Biochemist: The target is a nitroreductase family deazaflavin-dependent oxidoreductase from Intrasporangiaceae: MDVTDLRPTGSCELTTTGRRSGAGRRIEIWYVVVDGEVVVTGTPGRRDWLANLRADPRARLHLTGPERDVDVVATEVTDPAARRALVREIWRVQPWYSRQGHSLDSWVARAPIVTLRRAESRAA

The starting nanobody, numbered sequentially along its chain, is: EVQLVESGGGLVQPGRSLTLSCAASGFDIDFMVVGWYRQAPGKQRELVAAILSSGTRYADSVKGRFTISRDNAKNSIYLQMNSLRPEDTALYYCAAGLESDYFGYWGQGTQVTVSS

Structural biologist: All the structures and binding changes here are computed predictions, not measurements.

Biochemist: Is Phe31→Tyr + Leu98→Ser in the binder a gain-of-affinity change?

Structural biologist: No, it reduces predicted affinity. Originally, Phe31 in CDR1 and Leu98 in CDR3 both rest against target Trp30 and hydrogen-bond to it through their backbones. Leu98 also meets target Trp96 and Tyr97. The candidate has no reliable pose. Small, polar serine may suit this aromatic patch poorly, but either substitution could be responsible.

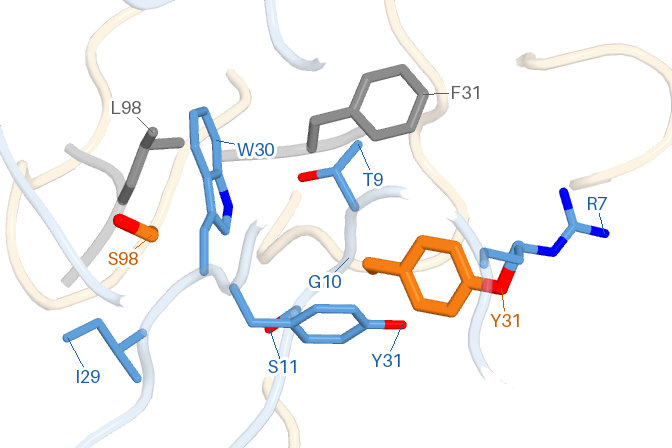
Phe31→Tyr + Leu98→Ser is shown with old side chains gray, new ones orange and target residues, including Ile29, Trp30 and Tyr31, blue. Only one of the repeated predictions is pictured each time, with dashes for its possible hydrogen bonds; only those that persist from model to model count as bonds in the text.

Biochemist: Could Leu98→Val + Glu99→Leu boost binding?

Structural biologist: No, it is expected to reduce binding. In CDR3, Glu99 forms a salt bridge with target Arg47, hydrogen-bonds to target Trp49 and lies against target Ile29. Leucine can supply neither polar interaction, and valine has less reach toward the aromatic patch. Either might matter, though the new complex is too uncertain to tell.

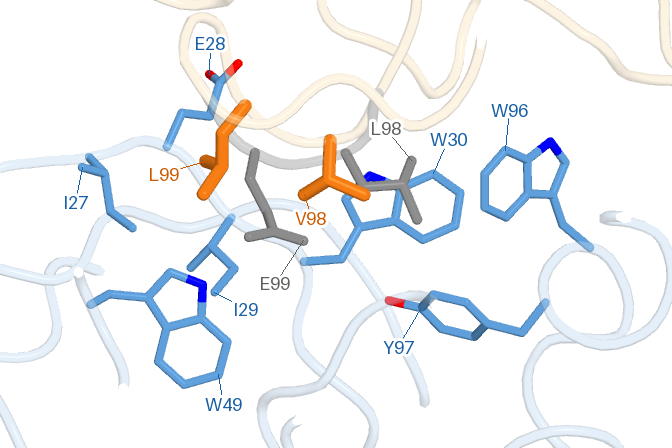
Leu98→Val + Glu99→Leu is overlaid on the earlier pose near target Ile29, Trp30, Trp49 and Trp96.

Biochemist: What verdict would you give Asp28→Ile?

Structural biologist: Unfavourable; predicted binding goes down. The binder's Asp28, in CDR1, has no stable contact with the target, and the candidate cannot be placed reliably, so contacts don't explain the loss.

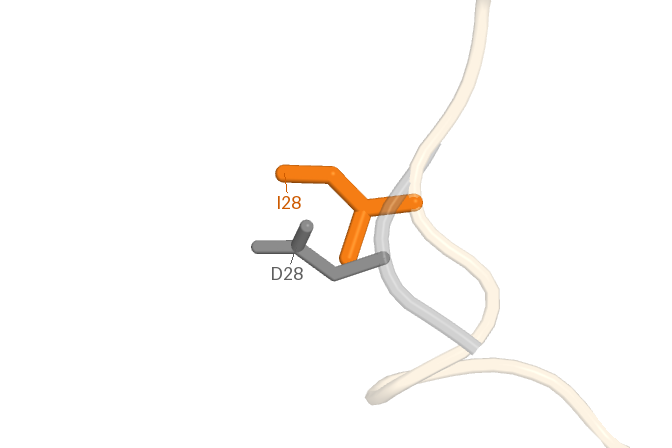
Asp28→Ile is overlaid on the earlier pose, with no target residue close enough to draw.

Biochemist: Does Leu98→Tyr + Tyr105→Asn improve recognition of the target?

Structural biologist: No, modelled recognition is about the same, so the starting design stays. Tyr98 keeps leucine's contacts with target Trp30 and Trp96 but loses target Tyr97. Further along CDR3, Tyr105 leans on target Gln100 and bonds to its backbone, whereas Asn105 offers that residue only a hydrogen bond. Binder Phe31 also stops packing against target Trp30.

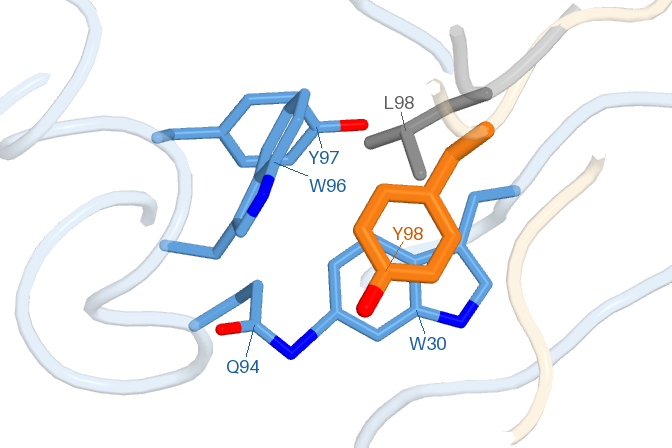
Leu98→Tyr is shown with target Trp30, Gln94, Trp96 and Tyr97.

Biochemist: Does Phe31→Ile + Ser100→His bring a gain in affinity?

Structural biologist: No, computed affinity falls. Ser100 in CDR3 sits against target Glu28 and hydrogen-bonds to its backbone. Histidine may be too bulky there, or isoleucine may replace the Phe31 ring poorly against target Trp30. Without a dependable pose, both remain inferences.

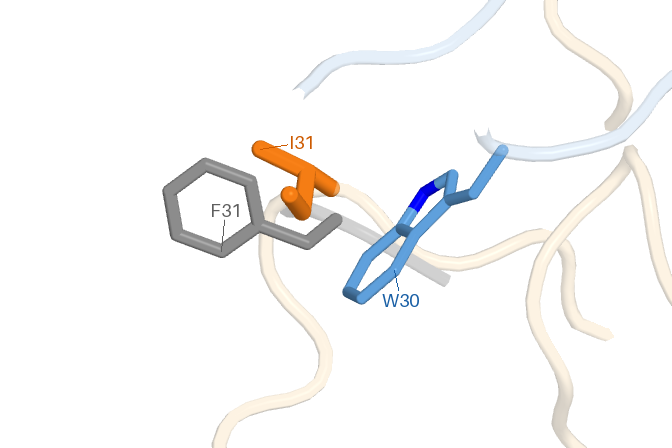
Phe31→Ile is overlaid on the earlier pose beside target Trp30.

Biochemist: Could Leu52→Asp strengthen binding?

Structural biologist: No, it is predicted to weaken binding. Leu52 in CDR2 only grazes target Glu28. The candidate's placement is uncertain, but putting one carboxylate near another plausibly causes repulsion.

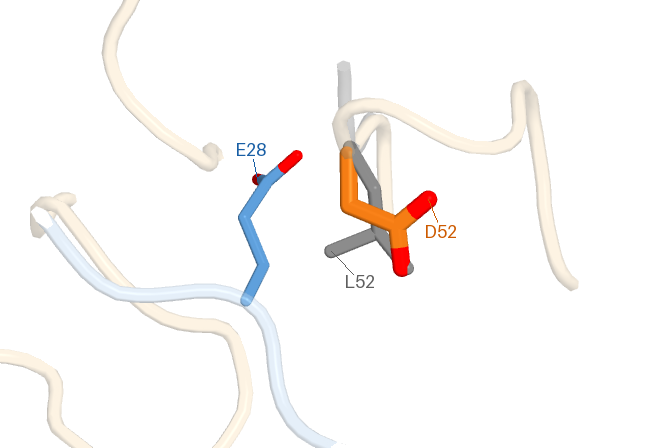
Leu52→Asp is overlaid on the earlier pose beside target Glu28.

Biochemist: What is your verdict on Leu98→Trp?

Structural biologist: Unfavourable; modelled binding drops. Leucine fits among target Trp30, Trp96 and Tyr97, while tryptophan yields no convincing pose. Since tyrosine is tolerated here alongside Asn105, the difficulty may be the size or shape of the double ring.

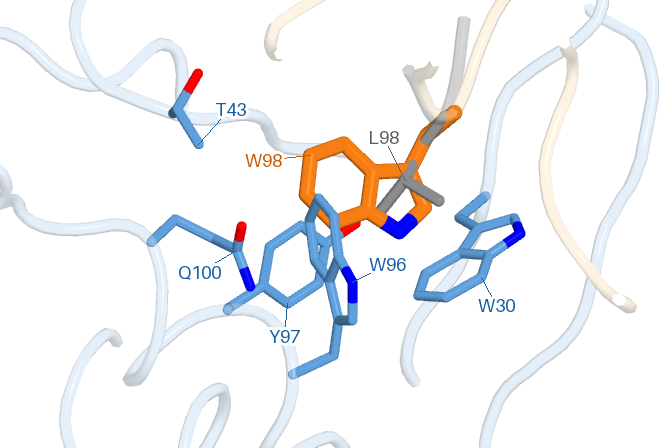
Leu98→Trp is overlaid on the earlier pose near target Trp30, Trp96 and Tyr97.

Biochemist: Does Val33→Ile confer better recognition?

Structural biologist: Yes, predicted recognition improves. At this CDR1 position, both side chains lie against Glu28 on a target strand, and binder Leu52 now settles against it too. The extra carbon may make the packing snugger. This becomes the best design so far.

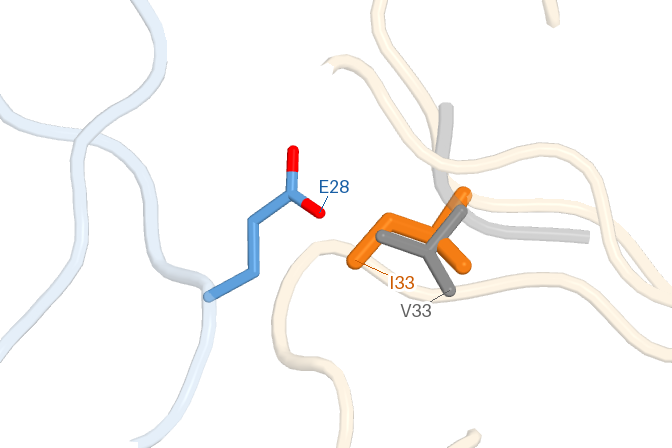
Val33→Ile is shown beside target Glu28.

Biochemist: On that background, is Gly104→Asp a gain-of-affinity substitution?

Structural biologist: Yes, predicted affinity improves greatly. Gly104 in CDR3 makes no lasting contact, whereas aspartate hydrogen-bonds to target Thr43 and rests on target Trp96. Binder Tyr105 gains packing and a hydrogen bond with that tryptophan, and its bond to target Gln100 moves from backbone to side chain. Binder Asp101 also no longer sits close to the like-charged target Asp48. Replacing flexible glycine may steady the loop while adding a hydrogen-bond acceptor. Asp104 is carried forward.

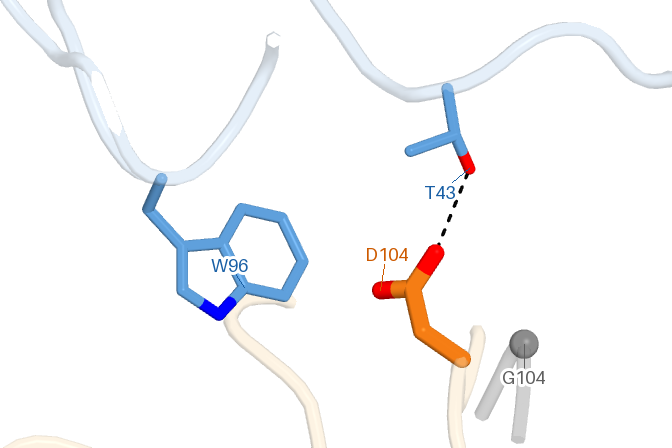
Gly104→Asp is shown with target Thr43 and Trp96.

Biochemist: Could Asp28→Ile boost binding with Ile33 and Asp104 present?

Structural biologist: No, binding is expected to stay about level, and the substitution isn't kept. Neither side chain engages the target consistently. Its earlier penalty is absent, perhaps because the interface is now better anchored.

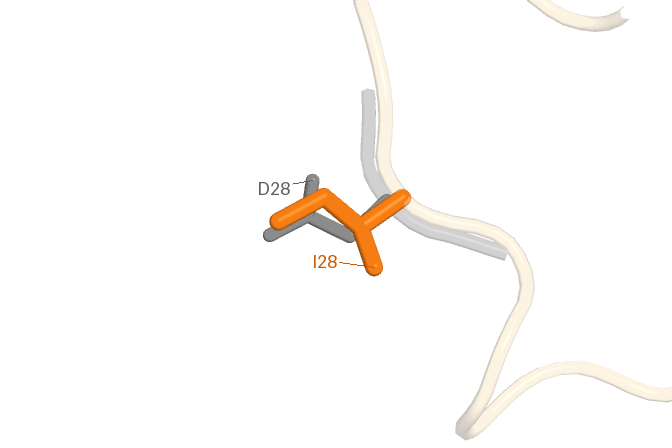
Asp28→Ile is shown with no target residue near enough to draw.

Biochemist: How would you judge Ser54→Glu + Asp104→Ile?

Structural biologist: Very unfavourable; computed binding falls steeply. Ser54 in CDR2 brushes target Glu13 and Glu28, so glutamate there could be repelled. Isoleucine cannot reproduce Asp104's hydrogen bond to target Thr43. No trustworthy pose emerges, and the two effects can't be separated.

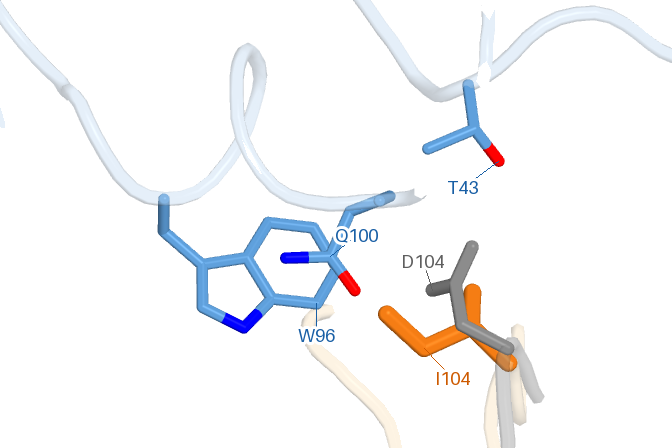
Asp104→Ile is overlaid on the earlier pose near target Thr43, Trp96 and Gln100.

Biochemist: Does Ser53→Arg + Leu98→Pro improve recognition?

Structural biologist: Yes, modelled recognition improves. In CDR2, Arg53 gives up serine's side-chain hydrogen bond to target Glu28, keeps the backbone one and reaches target Ser11. Pro98 still meets target Trp30 and Trp96, though not Tyr97. Binder Met32 replaces Phe31 against target Trp30, and binder Ser54 gains a hydrogen bond to target Glu28.

Arginine may suit the acidic surroundings, although no salt bridge appears, and proline may stiffen CDR3. Neither can take sole credit, and both join the best design so far.

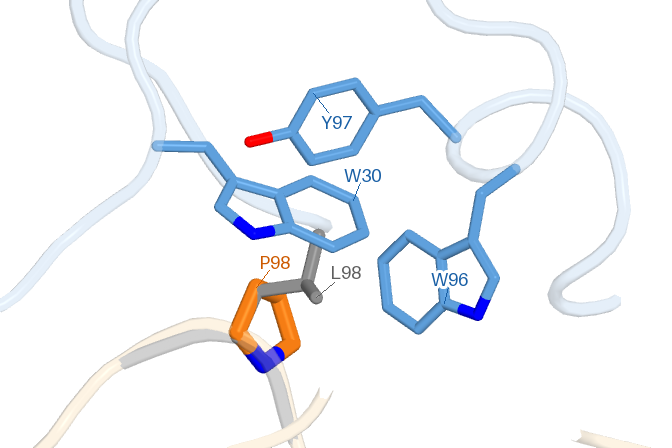
Leu98→Pro is shown with target Trp30, Trp96 and Tyr97.

Biochemist: Is the reversion Ile33→Val a gain-of-affinity substitution?

Structural biologist: No, predicted affinity is essentially unchanged, so Ile33 stays. Valine still touches target Glu28, and binder Arg53 now packs there too. Binder Ser54 switches its hydrogen bonding from target Glu28 to Glu13, while binder Arg57 bonds to the backbone of target Arg26. These adjustments may compensate for the smaller side chain.

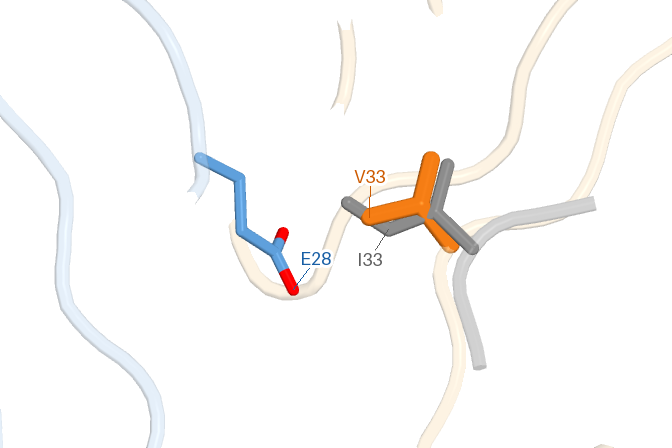
Ile33→Val is shown beside target Glu28.

Biochemist: Could Glu99→Ile + Asp104→Ile boost binding?

Structural biologist: No, it is expected to reduce binding sharply. The two carboxylates provide the salt bridge to target Arg47 and hydrogen bonds to target Trp49 and Thr43, none of which an isoleucine side chain can make. That probably explains the loss, though the candidate has no reliable pose and each substitution's share is unknown.

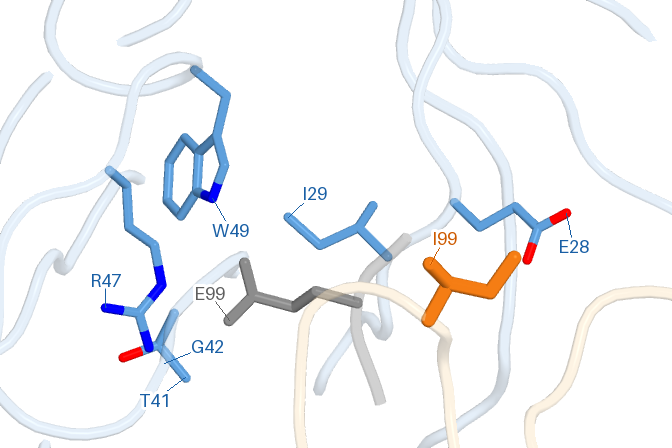
Glu99→Ile is shown near target Ile29, Arg47 and Trp49.

Biochemist: What verdict would you give Arg53→Ser + Asp104→Gly?

Structural biologist: Strongly unfavourable; predicted binding goes far down. Ser53 regains its side-chain bond to target Glu28, but Gly104 leaves target Thr43 and Trp96 untouched. Binder Ser54 trades target Glu28 for Glu13, and backbone bonds from binder Phe31 and Pro98 to target Trp30 don't make up the difference. Given Asp104's large benefit on its own, its removal is probably the main cause.

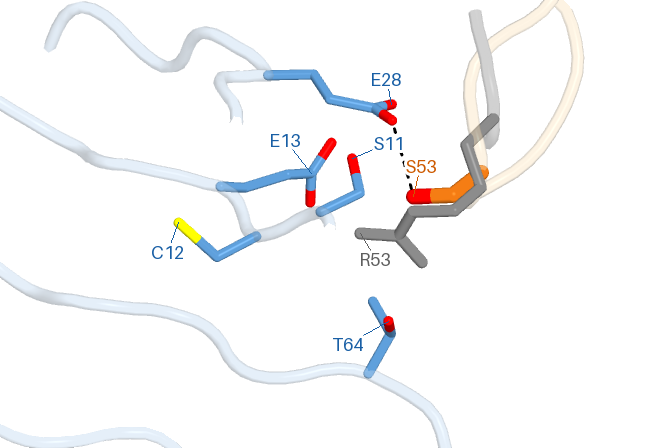
Arg53→Ser is shown near target Ser11, Glu13 and Glu28.

Biochemist: Does Leu52→Phe + Arg53→Pro confer improved recognition?

Structural biologist: No, computed recognition worsens. Phe52 lies against target Glu28 as leucine does, and Pro53 still touches target Ser11, but the backbone hydrogen bond from position 53 to target Glu28 disappears. Proline has no amide hydrogen to donate, which may explain the decline, although phenylalanine could contribute.

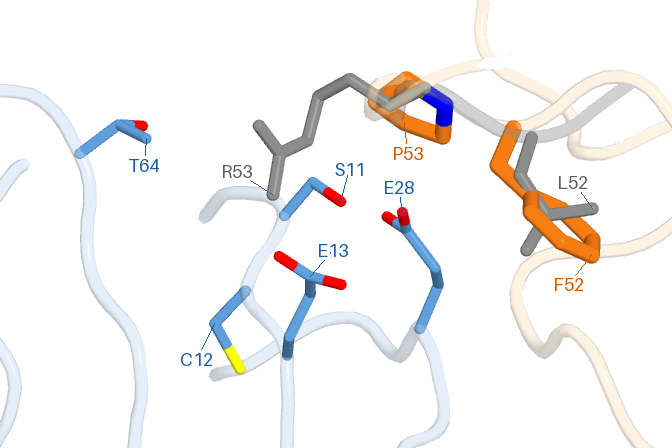
Leu52→Phe + Arg53→Pro is shown near target Ser11, Glu13 and Glu28.

Biochemist: Which design is best overall?

Structural biologist: The one carrying Val33→Ile + Ser53→Arg + Leu98→Pro + Gly104→Asp, with a confidently modelled interface and far better predicted binding than the start. Its sequence is: EVQLVESGGGLVQPGRSLTLSCAASGFDIDFMIVGWYRQAPGKQRELVAAILRSGTRYADSVKGRFTISRDNAKNSIYLQMNSLRPEDTALYYCAAGPESDYFDYWGQGTQVTVSS

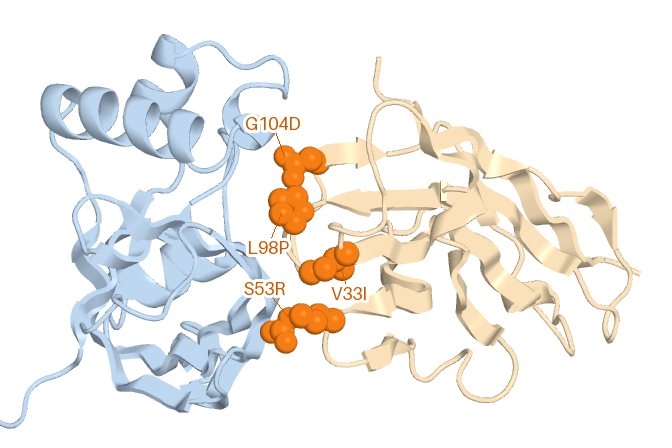
The final complex shows the target in pale blue and the binder in pale orange, with Val33→Ile + Ser53→Arg + Leu98→Pro + Gly104→Asp as orange spheres.

Biochemist: What does this target want from a binder?

Structural biologist: The predictions most clearly favour aspartate at binder position 104, meeting target Thr43 and Trp96, with binder Tyr105 alongside. They also favour keeping acidic Glu99 for target Arg47 and Trp49, and small Ser100 against the backbone of target Glu28, though the evidence for both comes from paired substitutions.

Around target Glu28, they favour aliphatic packing from binder positions 33 and 52, plus hydrogen bonds from Ser54 and the backbone at 53. Target Trp30 and Trp96 take modest nonpolar side chains at binder positions 32 and 98, with Pro98 and Arg53 favoured as a pair.

They argue against tryptophan at 98 and aspartate at 52. Less certainly, because these changes come in pairs, they disfavour glutamate at 54, proline at 53 and hydrophobic replacements for the carboxylates at 99 and 104.